Mutating an antibody Fv against a CbiX/SirB N-terminal domain-containing protein

The target, a CbiX/SirB N-terminal domain-containing protein from Alloalcanivorax: MRKALLIMAHGSRAEAANEEFKALVDAVAETTREDYAAVLPCFLELARPSLQEALQQLEHQPVDTVYVYPLFFNNGKHVATDIPAQVEEARERHPHLTIELLEYFGTAPGLASLVREHIAGQ

The starting antibody Fv, with its heavy and light chains: VH: QVQLVQSGAEVKKPGSSVKVSCKASGGNFKSSNIHWVRQAPGQGLEWMGIIYVGNGKTYYNQRFKGRVTITADESTSTAYMELSSLRSEDTAVYYCARLFWDPELFRFKIVWGQGTLVTVSS VL: DIVMTQTPLSLSVTPGQPASISCRSSQSLLSSDGNSYLHWYLQKPGQSPQLLIYEASNRDSGVPDRFSGSGSGTDFTLKISRVEAEDVGVYYCMQDWKWPLTFGQGTKLEIK

Structure prediction before any mutation:
Amino acid sequence: MRKALLIMAHGSRAEAANEEFKALVDAVAETTREDYAAVLPCFLELARPSLQEALQQLEHQPVDTVYVYPLFFNNGKHVATDIPAQVEEARERHPHLTIELLEYFGTAPGLASLVREHIAGQ
Amino acid sequence: QVQLVQSGAEVKKPGSSVKVSCKASGGNFKSSNIHWVRQAPGQGLEWMGIIYVGNGKTYYNQRFKGRVTITADESTSTAYMELSSLRSEDTAVYYCARLFWDPELFRFKIVWGQGTLVTVSS
Amino acid sequence: DIVMTQTPLSLSVTPGQPASISCRSSQSLLSSDGNSYLHWYLQKPGQSPQLLIYEASNRDSGVPDRFSGSGSGTDFTLKISRVEAEDVGVYYCMQDWKWPLTFGQGTKLEIK
Repeated sequence: MRKALLIMAHGSRAEAANEEFKALVDAVAETTREDYAAVLPCFLELARPSLQEALQQLEHQPVDTVYVYPLFFNNGKHVATDIPAQVEEARERHPHLTIELLEYFGTAPGLASLVREHIAGQ
Repeated sequence: QVQLVQSGAEVKKPGSSVKVSCKASGGNFKSSNIHWVRQAPGQGLEWMGIIYVGNGKTYYNQRFKGRVTITADESTSTAYMELSSLRSEDTAVYYCARLFWDPELFRFKIVWGQGTLVTVSS
Repeated sequence: DIVMTQTPLSLSVTPGQPASISCRSSQSLLSSDGNSYLHWYLQKPGQSPQLLIYEASNRDSGVPDRFSGSGSGTDFTLKISRVEAEDVGVYYCMQDWKWPLTFGQGTKLEIK
């Protein structure tokens, strides 16, 4: 069984911000190579690829399961409503895949410690 | 370049089966989706089904009620569509179409086979 | 099944003149991502279909800029700003938003 990870950001009209996010996804990909056949960025809006475009890219790979990870800080409308709606549309369009929505980044148990360590290191 | 070459025309009797081949050259066959579409004489296009070569899964138009079987052989880069219990209304040109992701252009490309005429007559 | 309805079914055009083809779907093809999953194909006489426009408004590579697509949701239009002799054939809209994939009936374009 092969699995892929899609890391989702909101997207920005500022291309430099989108490129910074893509670089983070590349870094995650390097540290998770044994766990995922592919680790790709996607955006809720304002930038490409969208979730649908990222899934279309994965259709040509030997993947059965796709995890969608929202890189969002808060449980606002996007996390509570918009992203789940996009995931449900994706499940309908891609019956050959198992698509699972993960808990968003802001729920990570080590997040406060990471912030503390980053501040202390400056 | 990516090409699809289909098997030659066939004449079949009602009640028999036909198996049309679609040989791919160029690109990575395992990284593609193969659709089958038919066109009865003087009529429009009708989608029959798809195989996702990467994970081997298939999905069919229910209008064919299990008469269609789509397979792929990675060792020969060939997809097959078999239609059973043939009737005169199955007389049509049968096309394969290959959908694959182009990472440089960041979009899908599609290539069609030349078509295979299947004539069903008593 | 999503029904795709094209109008007109036949079009006869003097070279150099514009042409317009309408496609209407029985259900919305609009995703929550803002894209409409409607595509346009041309089948020239004796040939296999070829993609012209994907996702309502994007030209496939190599397609002349006289072809343009517009619309969203349920109503879509393909326009040819100046028809050329090589544009003869049957135009199909197609949706891949919901299974099964479905095509419009086709619009035959001929030269006067």

Residues are numbered sequentially along each chain, not by an antibody scheme. The site spans two helical stretches of the target, around Q52 to H60 and Q86 to R93, and the adjoining loops. The heavy chain lies mainly against target E59, H60 and H96, and the light chain against target E89, E92 and R93.

All structures and binding changes here are computed predictions, not laboratory observations. Each step makes one mutation in the template, the best design so far.

Problem 1. Heavy G54 only grazes target Q61 and P62. Can I order G to I at position 54 without worrying about losing binding?

Solution. No, predicted binding drops, so the template stays. Isoleucine rests against target Q61 and P62, but the added contact does not pay off. This CDR-H2 position may need a backbone shape that glycine adopts more easily.

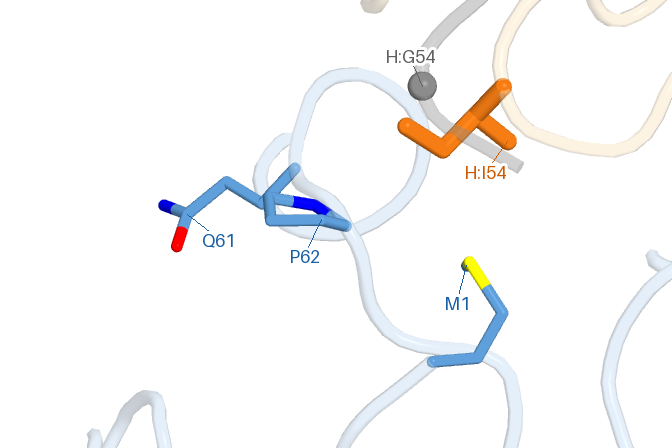
Heavy G to I at position 54 beside target Q61 and P62, with the old residue gray, the new one orange and the target's residues blue. Dashes in these pictures mark polar contacts in a single prediction; the description keeps to bonds found in a majority of the models.

Problem 2. Light D33 sits at the edge of contact with target S50, Q52 and Q86. Does D to P at position 33 make the association less stable?

Solution. Yes, the modelled association is far less stable, and D33 is kept. The variant cannot be placed on the target with confidence, so its contacts are unknown. Proline restricts the backbone and may distort CDR-L1.

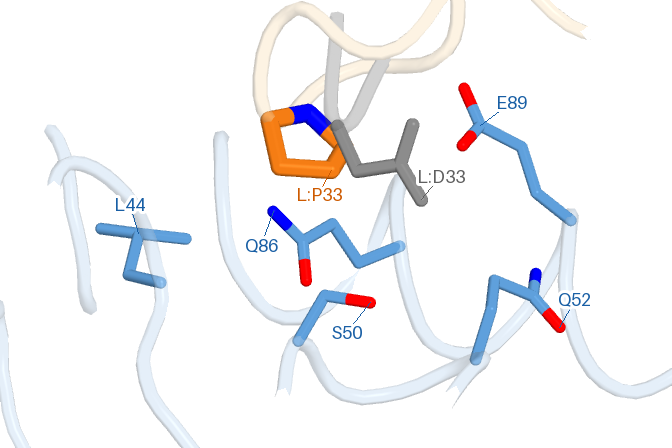
Light D to P at position 33, with target S50, Q52 and Q86.

Problem 3. Heavy F100, in CDR-H3, has no lasting contact with the target. Might the variant with F to T at position 100 be expected to bind more poorly?

Solution. No, it is predicted to bind better, and it becomes the template. Threonine just brushes target H60. Elsewhere, light D33 settles against target S50 with a hydrogen bond, while heavy F108 leaves target Q56. Removing a bulky ring may let the loops seat better.

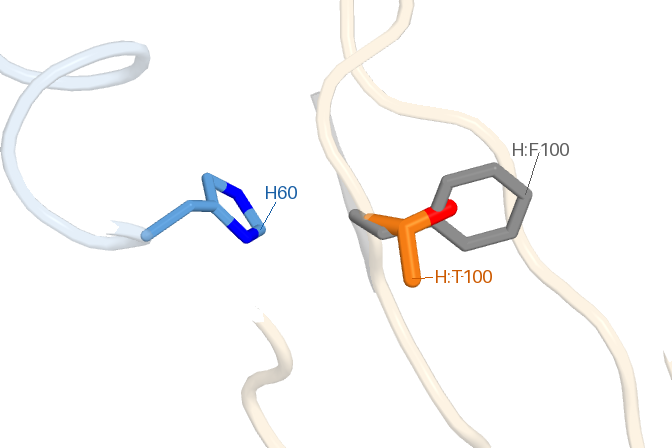
Heavy F to T at position 100, with target H60.

Problem 4. Heavy S31 hydrogen-bonds through its backbone to target H60. Compare S to K at position 31 with the template: which binds more tightly?

Solution. Neither; the predictions look equivalent, and the template stays. Lysine keeps the same bond, probably because a backbone contact depends little on the side chain.

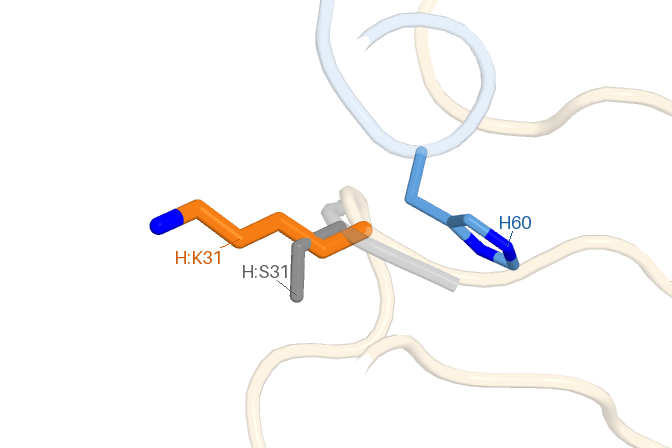
Heavy S to K at position 31, with target H60.

Problem 5. The backbone of heavy L99 also hydrogen-bonds to target H60. For L to Y at position 99, in which direction does binding move, if at all?

Solution. Downward: computed binding deteriorates, so L99 remains. Tyrosine makes no consistent target contact, and the salt bridge from light D96 to target R93 disappears. The larger ring may shift CDR-H3 and the neighbouring light chain.

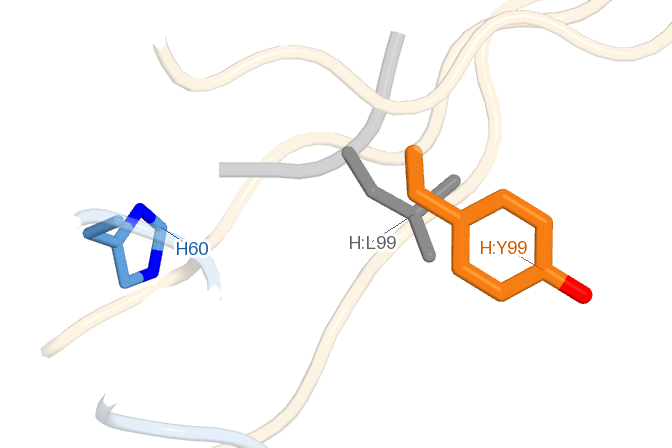
Heavy L to Y at position 99, with target H60.

Problem 6. Light K98 forms a salt bridge with target E92. Can I order K to D at position 98 and expect to keep binding?

Solution. No, predicted binding falls sharply, and K98 stays. No reliable bound structure emerges. The likely cause is the charge reversal, which replaces attraction to target E92 with repulsion.

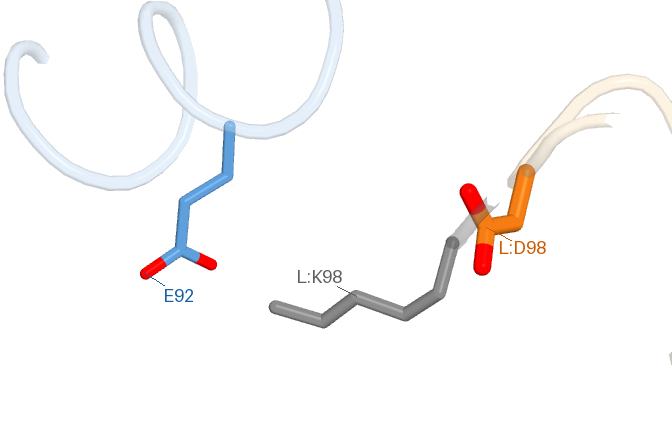
Light K to D at position 98, with target E92.

Problem 7. Heavy W101 lies across target Q56, Q57 and H60. Does W to L at position 101 destabilize the association?

Solution. Yes, the association is predicted to be much less stable, so the template keeps W101. Leucine still meets target Q57 and H60, and its backbone hydrogen-bonds to the latter, but contact with target Q56 is gone. The broad tryptophan ring probably covers this helix face in a way leucine cannot.

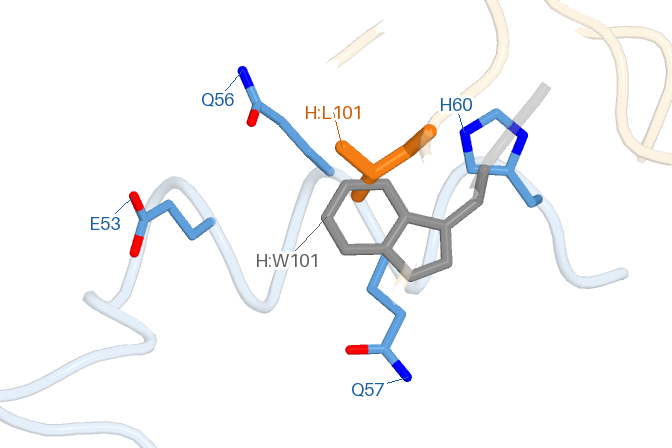
Heavy W to L at position 101, with target Q56, Q57 and H60.

Problem 8. Light W97 rests against target E89 and R93. Should we expect poorer binding from W to M at position 97?

Solution. No, better binding is expected, and this variant is the new template. Methionine touches the same residues, and light S32 gains contact with target Q86, although light D96 loses its salt bridge to target R93. A slimmer, flexible side chain may fit better against these long, charged residues.

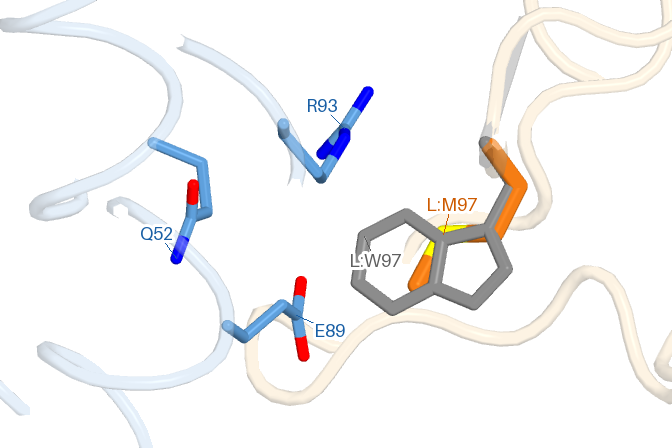
Light W to M at position 97, with target E89 and R93.

Problem 9. Light W99 hydrogen-bonds to the backbone of target E92 and R93, and leans on target R93 and P95. Which binds more tightly, the template or the variant with W to I at position 99?

Solution. The template does in the prediction, and it is retained. Isoleucine keeps only the contact with target P95. Heavy K57 and Y59 gain hydrogen bonds to the target backbone at H96 and P95 respectively, but these apparently cannot make up for losing the tryptophan ring and its NH donor.

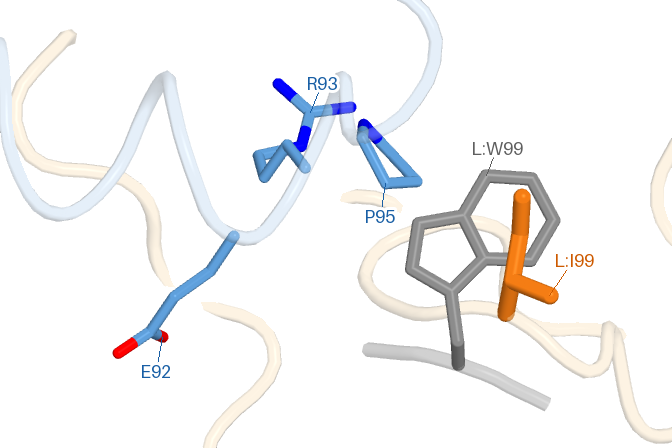
Light W to I at position 99, with target E92, R93 and P95.

Problem 10. Heavy N55 hydrogen-bonds to the backbone of target V63 and H96. For N to H at position 55, what is the direction of any change in binding?

Solution. Steeply downward in the computed result, so N55 stays. Histidine keeps the bond to target V63 and touches target D64, but loses the bond to target H96. Heavy K57, F106 and F108 gain contacts, while heavy S31 and N33 lose contacts with target H60, and heavy Y52 with target E59. The ring may be too large for this spot, displacing the heavy-chain loops.

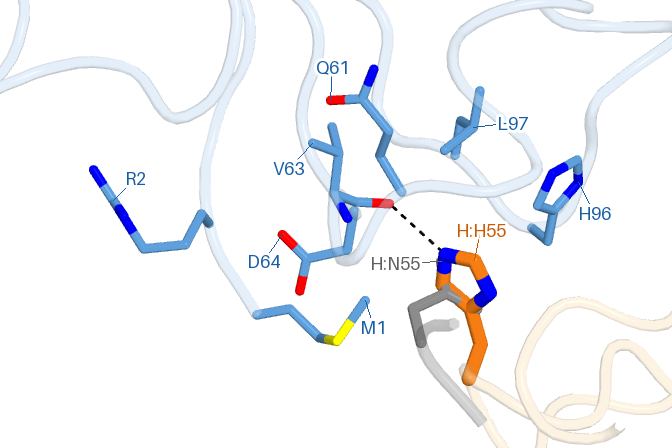
Heavy N to H at position 55, with target V63, D64 and H96.

Problem 11. Heavy F108 has no persistent target contact in the template. Can I order F to T at position 108 without fear of losing binding?

Solution. Yes, binding is predicted to improve, and the mutation joins the template. Threonine lightly touches target Q56 and H60. Light N35 gains a hydrogen bond to target E53, while heavy N33 loses contact with target H60. As at heavy position 100, shedding an unengaged ring may ease the fit.

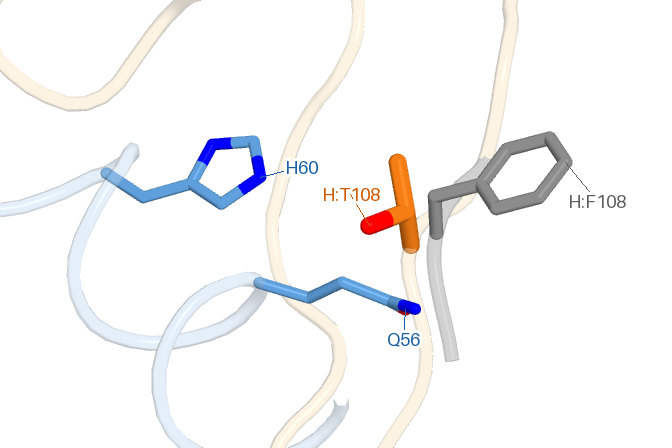
Heavy F to T at position 108, with target Q56 and H60.

Problem 12. Light Y37 lies against target R93. Does Y to F at position 37 make the complex less stable?

Solution. No, modelled stability is about the same, and the template is unchanged. Phenylalanine still meets target R93, which suggests that the ring matters more than the hydroxyl. The bond from light N35 to target E53 is lost without evident cost.

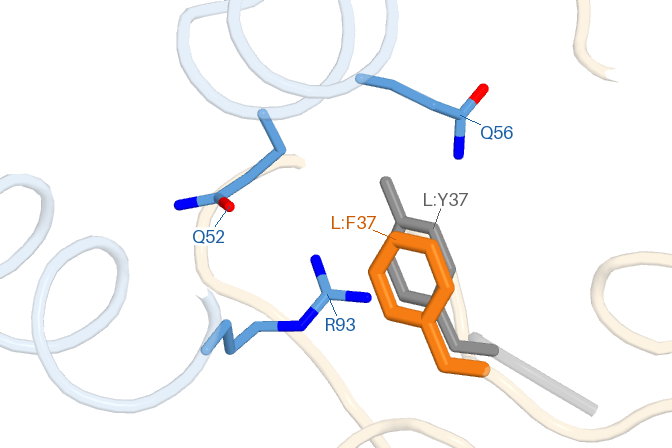
Light Y to F at position 37, with target Q52, Q56 and R93.

Problem 13. Heavy Y59 sits against target P95. Might Y to N at position 59 be expected to weaken binding?

Solution. No, similar binding is expected, and Y59 stays. Asparagine scarcely reaches target P95, so the ring's contact there seems to contribute little.

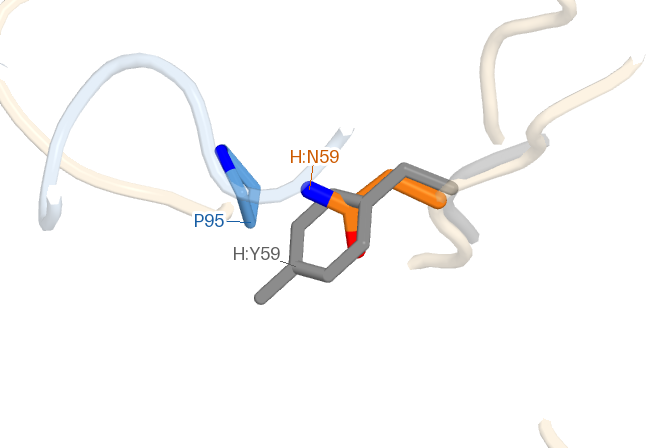
Heavy Y to N at position 59, with target P95.

Problem 14. Heavy F106 contacts target P49. Compare F to K at position 106 with the template: which binds more tightly?

Solution. Neither; their predicted binding is about equal, so the template stands. Lysine only skims target R48, and heavy N33 regains contact with target H60. Either the ring adds little or the regained contact offsets its loss.

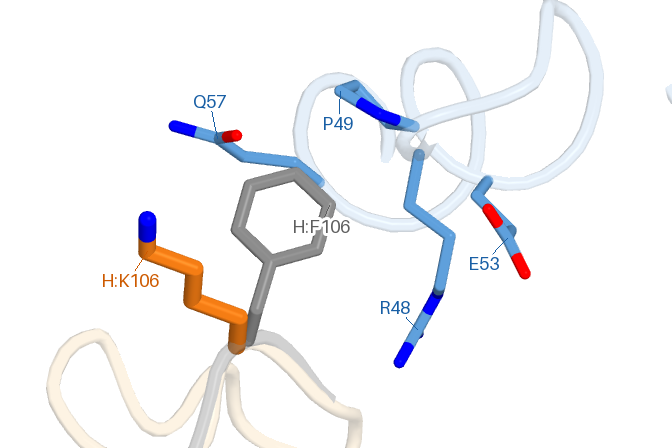
Heavy F to K at position 106, with target R48 and P49.

The best design overall is the template from step 11. It carries heavy F to T at positions 100 and 108 and light W to M at position 97. It is predicted to bind far better than the start, with a confidently modelled interface.

Its sequence: VH: QVQLVQSGAEVKKPGSSVKVSCKASGGNFKSSNIHWVRQAPGQGLEWMGIIYVGNGKTYYNQRFKGRVTITADESTSTAYMELSSLRSEDTAVYYCARLTWDPELFRTKIVWGQGTLVTVSS VL: DIVMTQTPLSLSVTPGQPASISCRSSQSLLSSDGNSYLHWYLQKPGQSPQLLIYEASNRDSGVPDRFSGSGSGTDFTLKISRVEAEDVGVYYCMQDMKWPLTFGQGTKLEIK

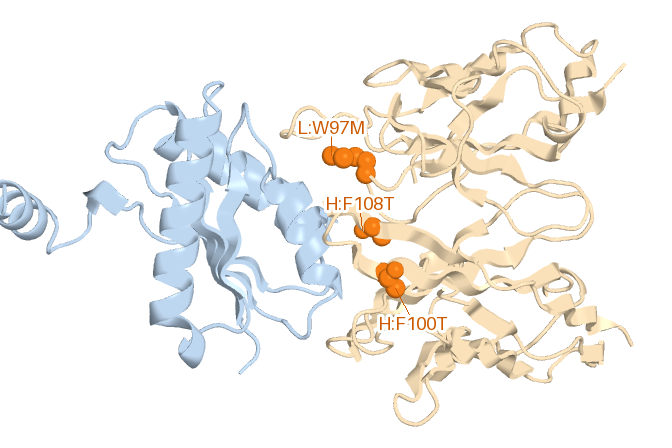
The whole final complex, with the target pale blue, the binder pale orange and the side chains that differ from the start as orange spheres.

For this target, the predictions favor a broad aromatic at heavy 101 over target Q56, Q57 and H60, and a compact hydrogen-bonding side chain at heavy 55 beside the backbone of target V63. On the light chain, they favor a positive charge at 98, near target E92, and tryptophan at 99, which bonds to the backbone of target R93 while covering target P95.

Bulk is not favored everywhere. Threonine outranks phenylalanine at heavy 100 and 108, and methionine outranks tryptophan at light 97. Heavy 31, 59 and 106 and light 37 each tolerate the one replacement tried. The predictions argue against proline at light 33, an acid at light 98, larger residues at heavy 54, 55 and 99, and branched aliphatic side chains in place of the tryptophans at heavy 101 and light 99.